# Reshaping an antibody Fv against phosphopantetheine adenylyltransferase

The starting design is an antibody Fv set against a largely helical patch of phosphopantetheine adenylyltransferase from Actinomycetes, an enzyme of coenzyme A biosynthesis. All structures and binding outcomes here are computed predictions, not measurements.

Target: MSTVVCPGSFDPLTYGHVDIVRRAAQLFDNVIVCVAHNPNKQGLFTVAERLEILQEEFSDIPNVTSDSFAGLLVDYCTNVEACAVVKGIRSNQDYEYELPMAHVNKQLSGIDTIFLPTSPELSFISSSVVKEVVRFGGDASGLVPPIVLKKLLKRL

Starting design: VH: EVQLVESGGGLVQPGRSLRLSCTTSGFIFIESTISWFRQAPGKGLEWVGFIGNIGLKSTAEYAAFVKGRFTISRDDSRSIAYLQMTSLKPEDTAVYYCSRLDVDDDFTSYWGQGTLVTVSS VL: DILMTQTPLSLSVTPGQPASISCKSSQSLDGNKFFIGLYWYLQKPGQSPQLLIYEASNRASGVPERFSGSGSGTDFTLKIRRVEAEDVGVYYCMQLLKKQFTFGQGTKVEIK

Structure prediction before any mutation:
Amino acid sequence: MSTVVCPGSFDPLTYGHVDIVRRAAQLFDNVIVCVAHNPNKQGLFTVAERLEILQEEFSDIPNVTSDSFAGLLVDYCTNVEACAVVKGIRSNQDYEYELPMAHVNKQLSGIDTIFLPTSPELSFISSSVVKEVVRFGGDASGLVPPIVLKKLLKRL
Amino acid sequence: EVQLVESGGGLVQPGRSLRLSCTTSGFIFIESTISWFRQAPGKGLEWVGFIGNIGLKSTAEYAAFVKGRFTISRDDSRSIAYLQMTSLKPEDTAVYYCSRLDVDDDFTSYWGQGTLVTVSS
Amino acid sequence: DILMTQTPLSLSVTPGQPASISCKSSQSLDGNKFFIGLYWYLQKPGQSPQLLIYEASNRASGVPERFSGSGSGTDFTLKIRRVEAEDVGVYYCMQLLKKQFTFGQGTKVEIK
């Protein structure tokens, strides 16, 4: 029985994240979508709000659960007995950043990192793109799921 | 290392055209909005316009004084933004900067060194 | 267009003394509930501008703790607790609201 962790800030959740999680759920027995919490920073959404969004968005997929953690990803993965971390790769630059992290995590705890290339039409979507769109007064529809868009519009 | 480098400035006669380039490296260009600013000699900073990231559908926005004379564009395959200026006037004389505001967790502003455009007979 | 008005336009400060710069906007910069569209920049002599404060009160990366920003709505303040020689230059407030940027006139800070 395979359990994988899809970690991220998910601040906010984007269609790029949704694509990766849904594809991981087709490949592995259990998927934990896990908010990596930085207690020193206030995000666009609180951790509680991010968990609510994740739970609603993935409510139609029985093998997906939501969680959060602070501290080291590898410690979390050990505690939940995950066999791997799954991360989306949108570009060569993503890969160059993520590969050293994957090596360190393997050495620290033996956990492997699995990279999924994003669907080409979603490769430009990131939380950073969405934050910039919102700050520059743009329209985030088509970048984020309806639950996220609804929460963004309530605050504009 | 993040870099933005402006080029294409110089002396040009009123009524003529000039294209400035902003060559970038060290960041994910397609995710970034690139802004153009200018500063006339001895004067303050003035926003010219920006070209939006792919989430903003790479659309451009302009300051009111532009009045259709300038066009901002981007070439995402080469990581270059452009400022096409037409119908240049002496009051367009300035150092032109391109800039990127990183809007992630620890905000950082990146500016080029500027390129001088002098509009004079 | 949103008009940004800075006061004073010029400031002479003895090293080690505080400085304060005001910025007023012609309309509220609280455009949404997430953040305030007000930024402070410093342009040192012969250099490109650098970001000091984002979203009214947050120091940008690498900015010394002696700089602080405050304010909301239409009234904003940049404070330098103890001015140092390296702080000379022109300070600008800038707004980003509704896809538009507008700078204040600038405040020149000099050492006495």
């Amino acid at each position: 029985m395979s359990t994988v962790v899809c970690p991220g800030s998910f601040d906010p959740l984007t269609y790029g994240h949704v694509d990766i999680v849904r594809r991981a759920a087709q490949l592995f027995d259990n998927v934990i979508v896990c908010v990596a919490h930085n207690p020193n920073k206030q995000g666009l959404f609180t951790v509680a709000e991010r968990l609510e969004i994740l739970q609603e968005e993935f409510s139609d997929i029985p093998n997906v659960t939501s969680d959060s953690f602070a501290g080291l990803l590898v410690d979390y993965c050990t505690n939940v007995e995950a066999c791997a971390v799954v991360k989306g790769i949108r570009s060569n630059q993503d890969y160059e950043y993520e590969l050293p992290m994957a090596h360190v995590n393997k050495q620290l705890s033996g956990i492997d990192t699995i990279f999924l290339p994003t669907s080409p039409e979603l490769s430009f979507i990131s939380s950073s793109v969405v934050k910039e769109v919102v700050r520059f007064g743009g329209d985030a529809s088509g970048l984020v799921p309806p639950i996220v868009l609804k929460k963004l519009l309530k605050r504009l | 290392e993040v870099q933005l480098v402006e080029s294409g400035g110089g002396l040009v006669q009123p009524g003529r055209s000039l294209r400035l380039s902003c060559t970038t490296s060290g960041f994910i260009f397609i995710e970034s909005t690139i802004s153009w600013f200018r500063q006339a000699p001895g004067k303050g900073l003035e926003w010219v316009g920006f070209i939006g990231n792919i989430g903003l559908k790479s659309t451009a926005e302009y300051a009111a004084f532009v009045k259709g004379r300038f066009t901002i564009s981007r070439d995402d395959s080469r990581s270059i933004a452009y400022l096409q200026m037409t119908s240049l006037k002496p009051e367009d004389t300035a150092v032109y900067y391109c800039s990127r505001l990183d809007v992630d967790d620890d905000f950082t502003s990146y500016w080029g060194q500027g390129t001088l455009v002098t509009v004079s007979s | 267009d949103i008009l940004m008005t800075q006061t004073p336009l010029s400031l002479s400060v003895t090293p080690g003394q505080p400085a304060s710069i005001s910025c007023k906007s012609s309309q509220s910069l609280d455009g949404n509930k997430f953040f305030i569209g007000l930024y402070w920049y410093l342009q040192k002599p012969g250099q490109s501008p650098q970001l000091l404060i984002y979203e009214a009160s947050n120091r940008a990366s690498g900015v010394p703790e002696r700089f602080s920003g405050s304010g909301s709505g239409t009234d904003f303040t940049l404070k330098i607790r103890r001015v140092e020689a390296e702080d000379v230059g022109v300070y600008y407030c800038m707004q980003l609201l509704k896809k538009q940027f507008t700078f204040g006139q600038g405040t020149k800070v000099e050492i006495k």

Numbering runs sequentially along each chain, not by an antibody scheme. Binder residues are marked heavy or light, and all others belong to the target.

Heavy F50, heavy L56, light L96 and light F101 gather around target F136. Heavy T33 hydrogen-bonds to target E132, while light E55 forms a salt bridge with target R135. Light CDR-L1 reaches target L44 and L152. This design is the first baseline.

## Heavy G55E + light F34G

Heavy G55 in CDR-H2 grazes target F124, V129, V133 and L143. Light F34 in CDR-L1 rests against target L44, F45, L152 and R155.

The result is a large predicted loss, and the baseline stays. No reliable pose emerges. Placing a charge beside a hydrophobic patch and removing a packed ring are both plausible causes.

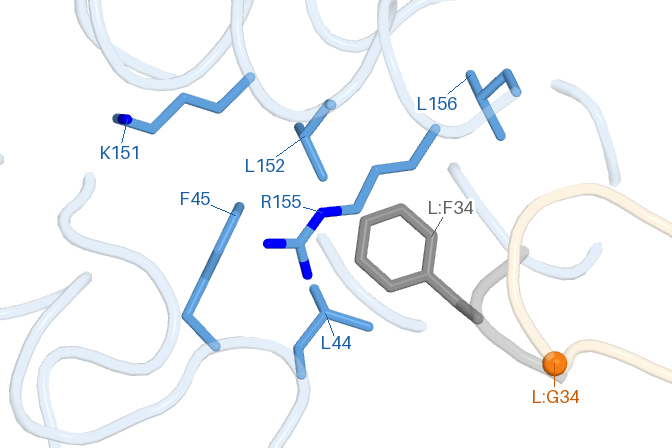
Light F34G laid onto the earlier pose near target L44, F45, L152 and R155, with the old side chain gray, the new orange and target residues blue. Each close-up shows one of several predicted models, with close polar atoms joined by dashes; the text follows the consensus of the predictions, so the two can differ.

## Heavy G52F + light K33V + light F34V

Heavy G52 in CDR-H2 has no lasting contact. Light K33 lies against target R155, their backbones hydrogen-bonded, and light F34 covers the patch around target L44 and L152.

The modelled interface improves, and this becomes the baseline. Heavy F52 now meets target V133, F136 and G138. Light V34 keeps target L152, while light V33 only brushes the surface. Burying a new ring probably helps, though its share is not isolated.

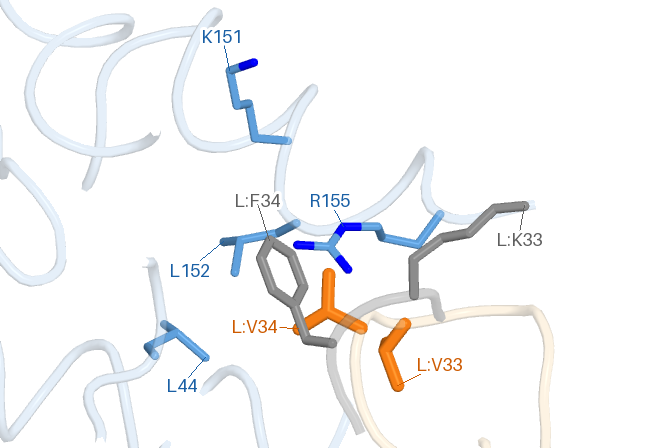
Light F34V + light K33V beside target L44, L152 and R155, with the old binder laid onto the new pose.

## Heavy F50Y + heavy D102Y

Heavy F50 leans on target F136, and heavy D102 in CDR-H3 has no steady partner.

Predicted affinity is lower, so neither change is kept. Heavy Y50 retains target F136 and heavy Y102 reaches target R135, but heavy F52 and heavy L56 lose target G138. The added bulk may unsettle CDR-H2.

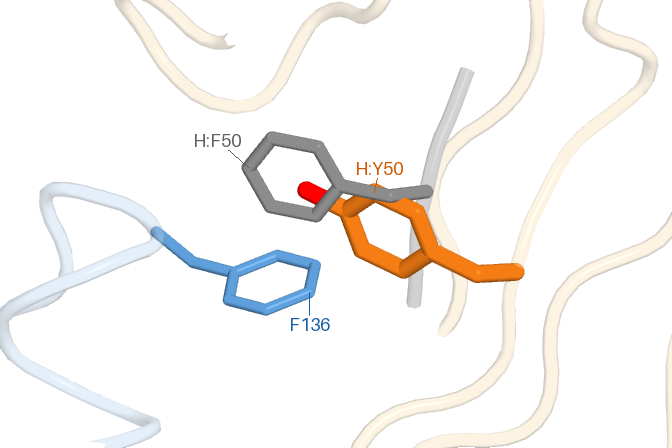
Heavy F50Y next to target F136.

## Heavy S32D + heavy T33V + heavy S35E

In CDR-H1, heavy S32 skims target E132 and heavy S35 skims target F136. Heavy T33 makes a backbone hydrogen bond to target E132 and sits against target F136.

This design is inferior by the score and is set aside. The pose shifts: heavy E35 gains a salt bridge to target R135, but heavy V33 has only packing against target E132, and heavy D32 has no stable contact. New acids near that glutamate may cost more than the bridge returns.

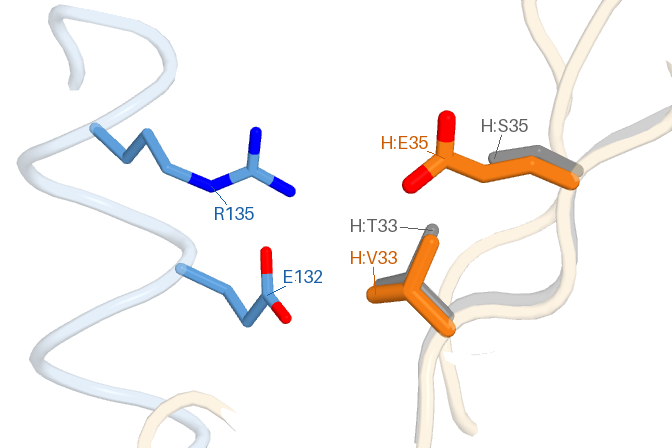
Heavy T33V + heavy S35E near target E132 and R135, with the old binder laid onto the new pose.

## Heavy G55A + light G31T

Heavy G55 lies loosely over the hydrophobic patch around target F124. Light G31 in CDR-L1 makes no regular contact.

The modelled interaction gets stronger, and both changes enter the baseline. Heavy A55 settles against target F124. Light T31 remains unengaged, but neighbouring light N32 gains a backbone hydrogen bond with target K154. A methyl group may suit the patch, and replacing either glycine could stiffen its loop.

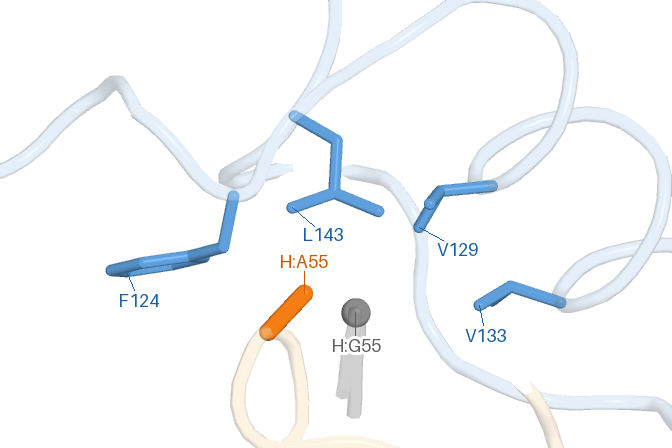
Heavy G55A among target F124, V129, V133 and L143.

## Light V33S + light L96N + light F101I

Light V33 brushes target V134, L152 and L153. In CDR-L3, light L96 contacts target R135 and F136, and light F101 also meets target F136.

The modelled interface deteriorates sharply, leaving the baseline in place. In a shifted pose, light S33 and light N96 hydrogen-bond to target R155 and R135 respectively, but light I101 loses contact and heavy T33 leaves target E132 and F136. The polar contacts seem a poor exchange for hydrophobic enclosure of target F136.

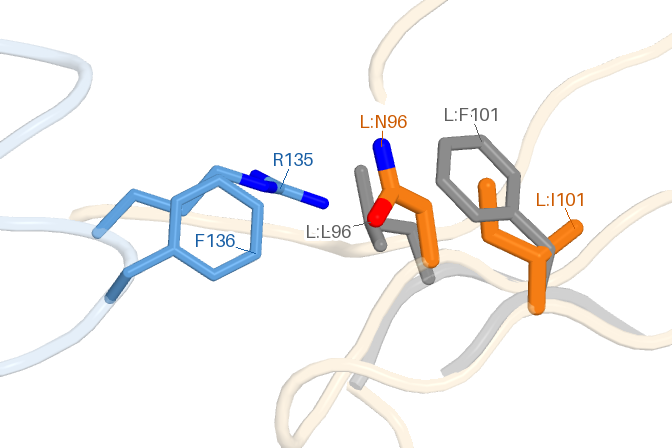
Light L96N + light F101I at target R135 and F136, with the old binder laid onto the new pose.

## Heavy S32N + heavy D104P + heavy F107I

Heavy S32 is marginally in touch with target E132. In CDR-H3, heavy D104 hydrogen-bonds to target S128 and pairs with target K131, while heavy F107 lies against target R135.

Predicted affinity is much lower, and the changes are dropped. Heavy N32 stays marginal, heavy P104 merely rests on target S128, and heavy I107 scarcely reaches target R135. Losing both an acid and a ring beside these basic residues is the likely cost.

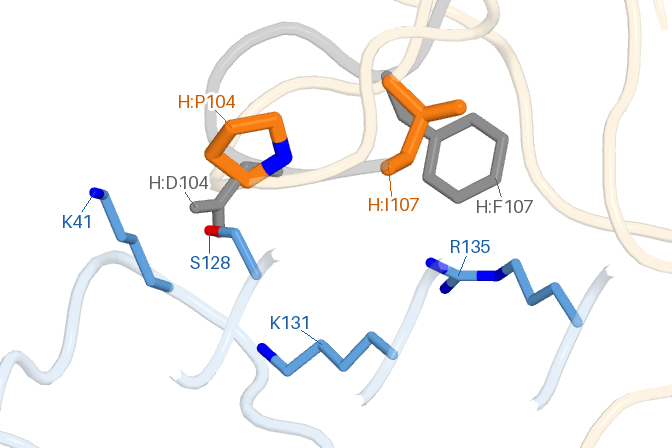
Heavy D104P + heavy F107I near target S128, K131 and R135.

## Heavy D102H + light N32S

Heavy D102 has no persistent target contact. Light N32 shares a backbone hydrogen bond with target K154.

A large predicted loss follows, without a dependable pose, and the baseline holds. The contacts do not explain this, since serine could make the same backbone bond. Either original residue may support its loop's shape.

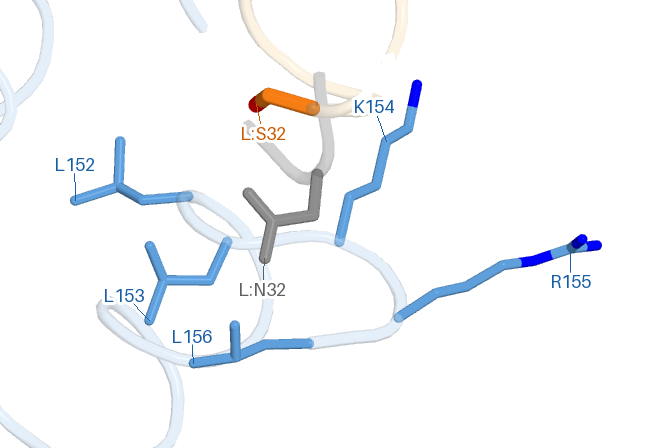
Light N32S laid onto the earlier pose, beside target L152 through L156.

## Heavy A55S + heavy L56R

Heavy A55 sits on target F124, and heavy L56 on target V133 and G138.

By the score this design is far inferior, and it is not kept. Heavy R56 retains target V133 and hydrogen-bonds to the backbone of target D139, but heavy S55 only grazes its patch. Light N32 and light V34 also lose their backbone bonds to the target. This CDR-H2 stretch appears to prefer nonpolar side chains.

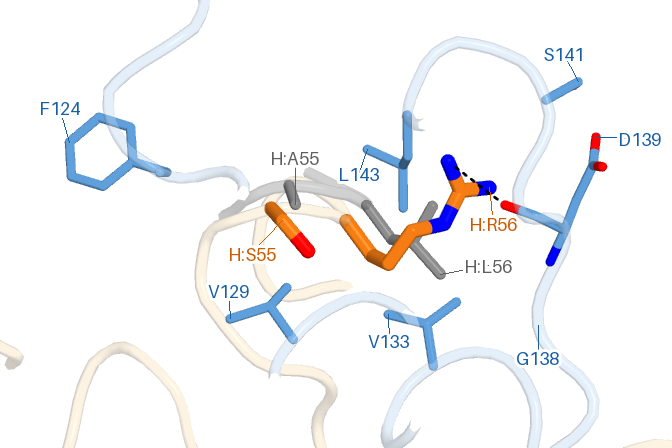
Heavy L56R + heavy A55S near target F124, V133, G138 and D139.

## Heavy F52N + heavy A55P

Heavy F52 covers target V133, F136 and G138, while heavy A55 touches target F124.

The modelled interaction gets much weaker, so the baseline stands. The pose is too uncertain to read. Asparagine gives up the ring's hydrophobic surface, and proline may distort the loop.

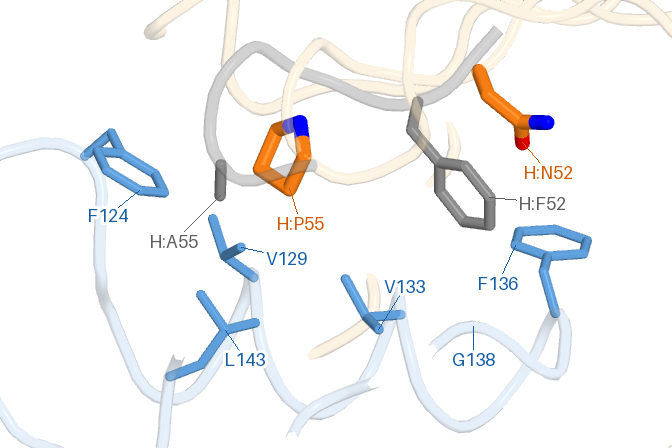
Heavy A55P + heavy F52N beside target F124, V133, F136 and G138.

## Heavy D104E + light Y39G

Heavy D104 engages target S128 and K131. Light Y39 in CDR-L1 makes only faint contact with target R135.

Predicted affinity is far lower, with no trustworthy pose, and both changes are discarded. Glutamate keeps the charge but may overreach. Alternatively, removing the tyrosine may undermine the surrounding loops.

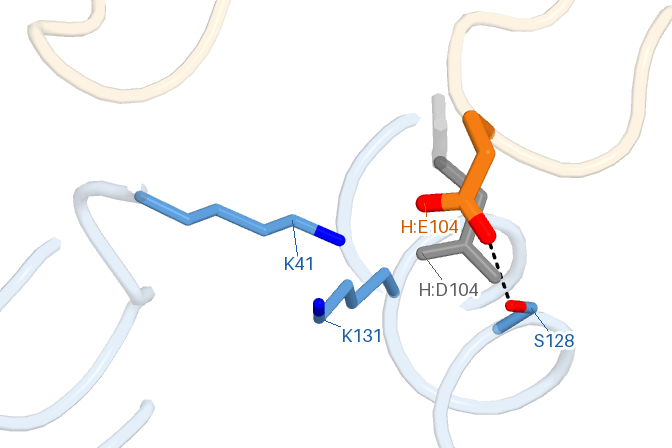
Heavy D104E near target K41, S128 and K131.

## Light E55G + light L96F

Light E55 in CDR-L2 forms a salt bridge with target R135. Light L96 nestles against target R135 and F136.

The design is a large predicted loss and does not replace the baseline. No convincing pose is found. The missing bridge could matter, or phenylalanine could crowd a space that fits leucine.

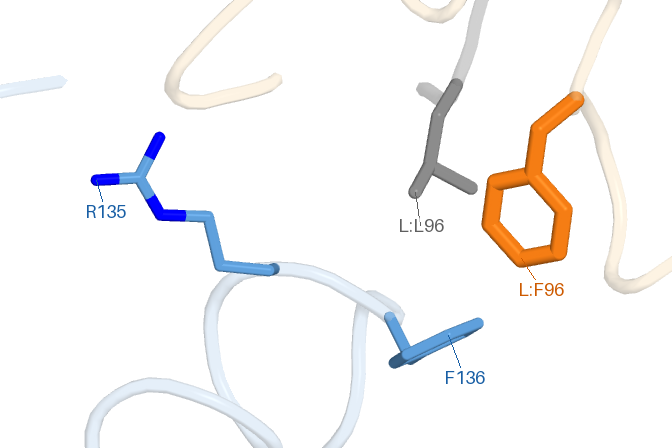
Light L96F beside target R135 and F136.

## Heavy I28A + light E55G

Heavy I28 in CDR-H1 touches target Q93, and light E55 pairs with target R135.

Predicted affinity is about the same, and the baseline is retained. Neither new residue holds a contact, so both original interactions look dispensable. This points to light L96F as the likelier cause of the previous loss.

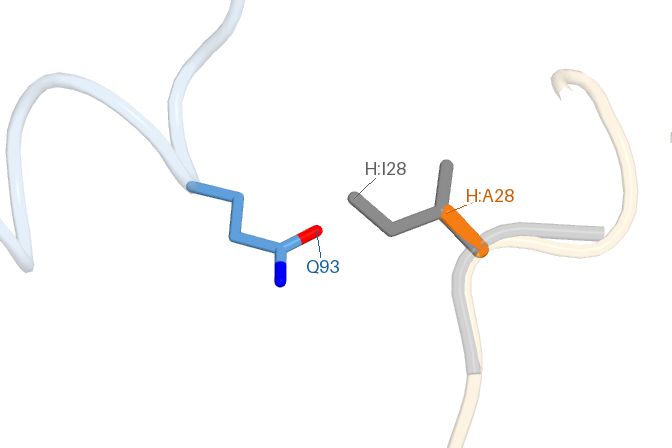
Heavy I28A next to target Q93.

## Heavy F107I + light V33S + light V34I

Heavy F107 rests on target R135, and light V33 skims target V134, L152 and L153. Light V34 lies against target L152, with a hydrogen bond between their backbones.

The modelled interface deteriorates greatly, and the baseline is unchanged. The pose moves, heavy I107 loses contact, and heavy T33 leaves target E132 and F136. Light S33 bonds to the backbone of target R155, while light I34 meets target L44, R155 and L156. Light V33S accompanied a similar shift earlier and may draw the binder out of position, though heavy F107I also recurs from a large predicted loss.

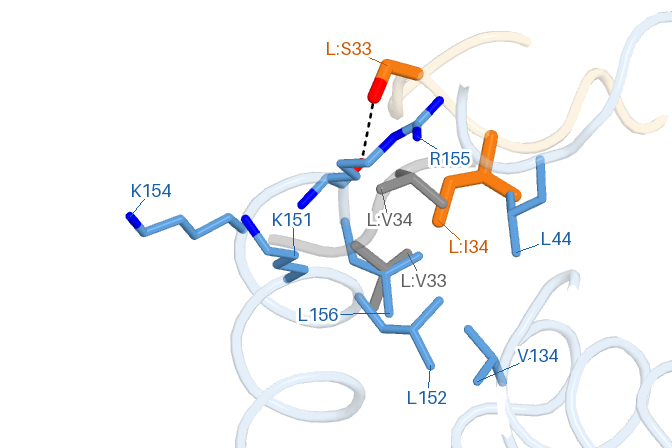
Light V34I + light V33S near target L44, L152, R155 and L156, with the old binder laid onto the new pose.

## Heavy T33I + light K99G

Heavy T33 contacts target E132 and F136, hydrogen-bonding to the glutamate through both backbone and side chain. Light K99 in CDR-L3 lies against target G137.

This is a predicted gain, and it becomes the baseline. Heavy I33 keeps the backbone bond and both packing partners, while light G99 barely reaches the target. Heavy D104 gains a salt bridge to target R135, although its bond to target S128 and the bridge from heavy D105 to target K41 disappear. Isoleucine may fit better beside target F136, but removing the lysine could also contribute.

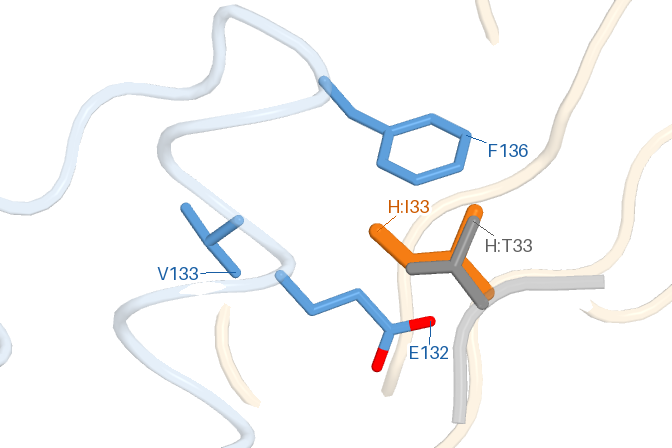
Heavy T33I against target E132, V133 and F136.

## The final design

The best design carries heavy T33I + heavy G52F + heavy G55A + light G31T + light K33V + light F34V + light K99G. It is far superior to the start by the score, and its interface is confidently predicted.

Final design: VH: EVQLVESGGGLVQPGRSLRLSCTTSGFIFIESIISWFRQAPGKGLEWVGFIFNIALKSTAEYAAFVKGRFTISRDDSRSIAYLQMTSLKPEDTAVYYCSRLDVDDDFTSYWGQGTLVTVSS VL: DILMTQTPLSLSVTPGQPASISCKSSQSLDTNVVFIGLYWYLQKPGQSPQLLIYEASNRASGVPERFSGSGSGTDFTLKIRRVEAEDVGVYYCMQLLKGQFTFGQGTKVEIK

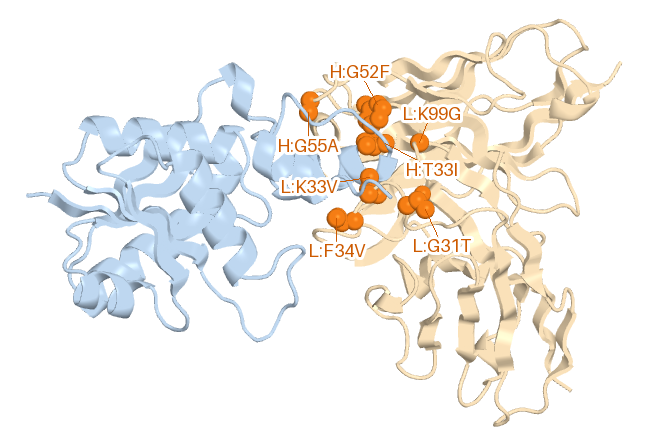
The whole final complex, with the target pale blue, the binder pale orange and side chains that differ from the start as orange spheres.

## What this target wants

The predictions favor a hydrophobic enclosure for target F136, built from heavy I33, F50, F52 and L101 with light L96 and F101. Beside it, target F124, V133 and L143 suit nonpolar CDR-H2 residues: heavy I54, a small heavy A55 and heavy L56. Light V33, V34 and F35 cover the region of target L44, V134 and L152, with backbone bonds to target L152 and K154.

The favored polar contacts place heavy D104 by target K131 and R135, and both heavy R100 and the heavy I33 backbone by target E132. Heavy I28 and light E55 appear to matter less.

The predictions argue against polar residues or proline in the CDR-H2 patch, replacing light L96, serine at light 33, isoleucine at heavy 107 and aromatic rings at heavy 102. These cautions come from combined changes, so individual blame is uncertain. Overall, new hydrogen bonds and salt bridges do not appear to make up for disturbed packing around target F136.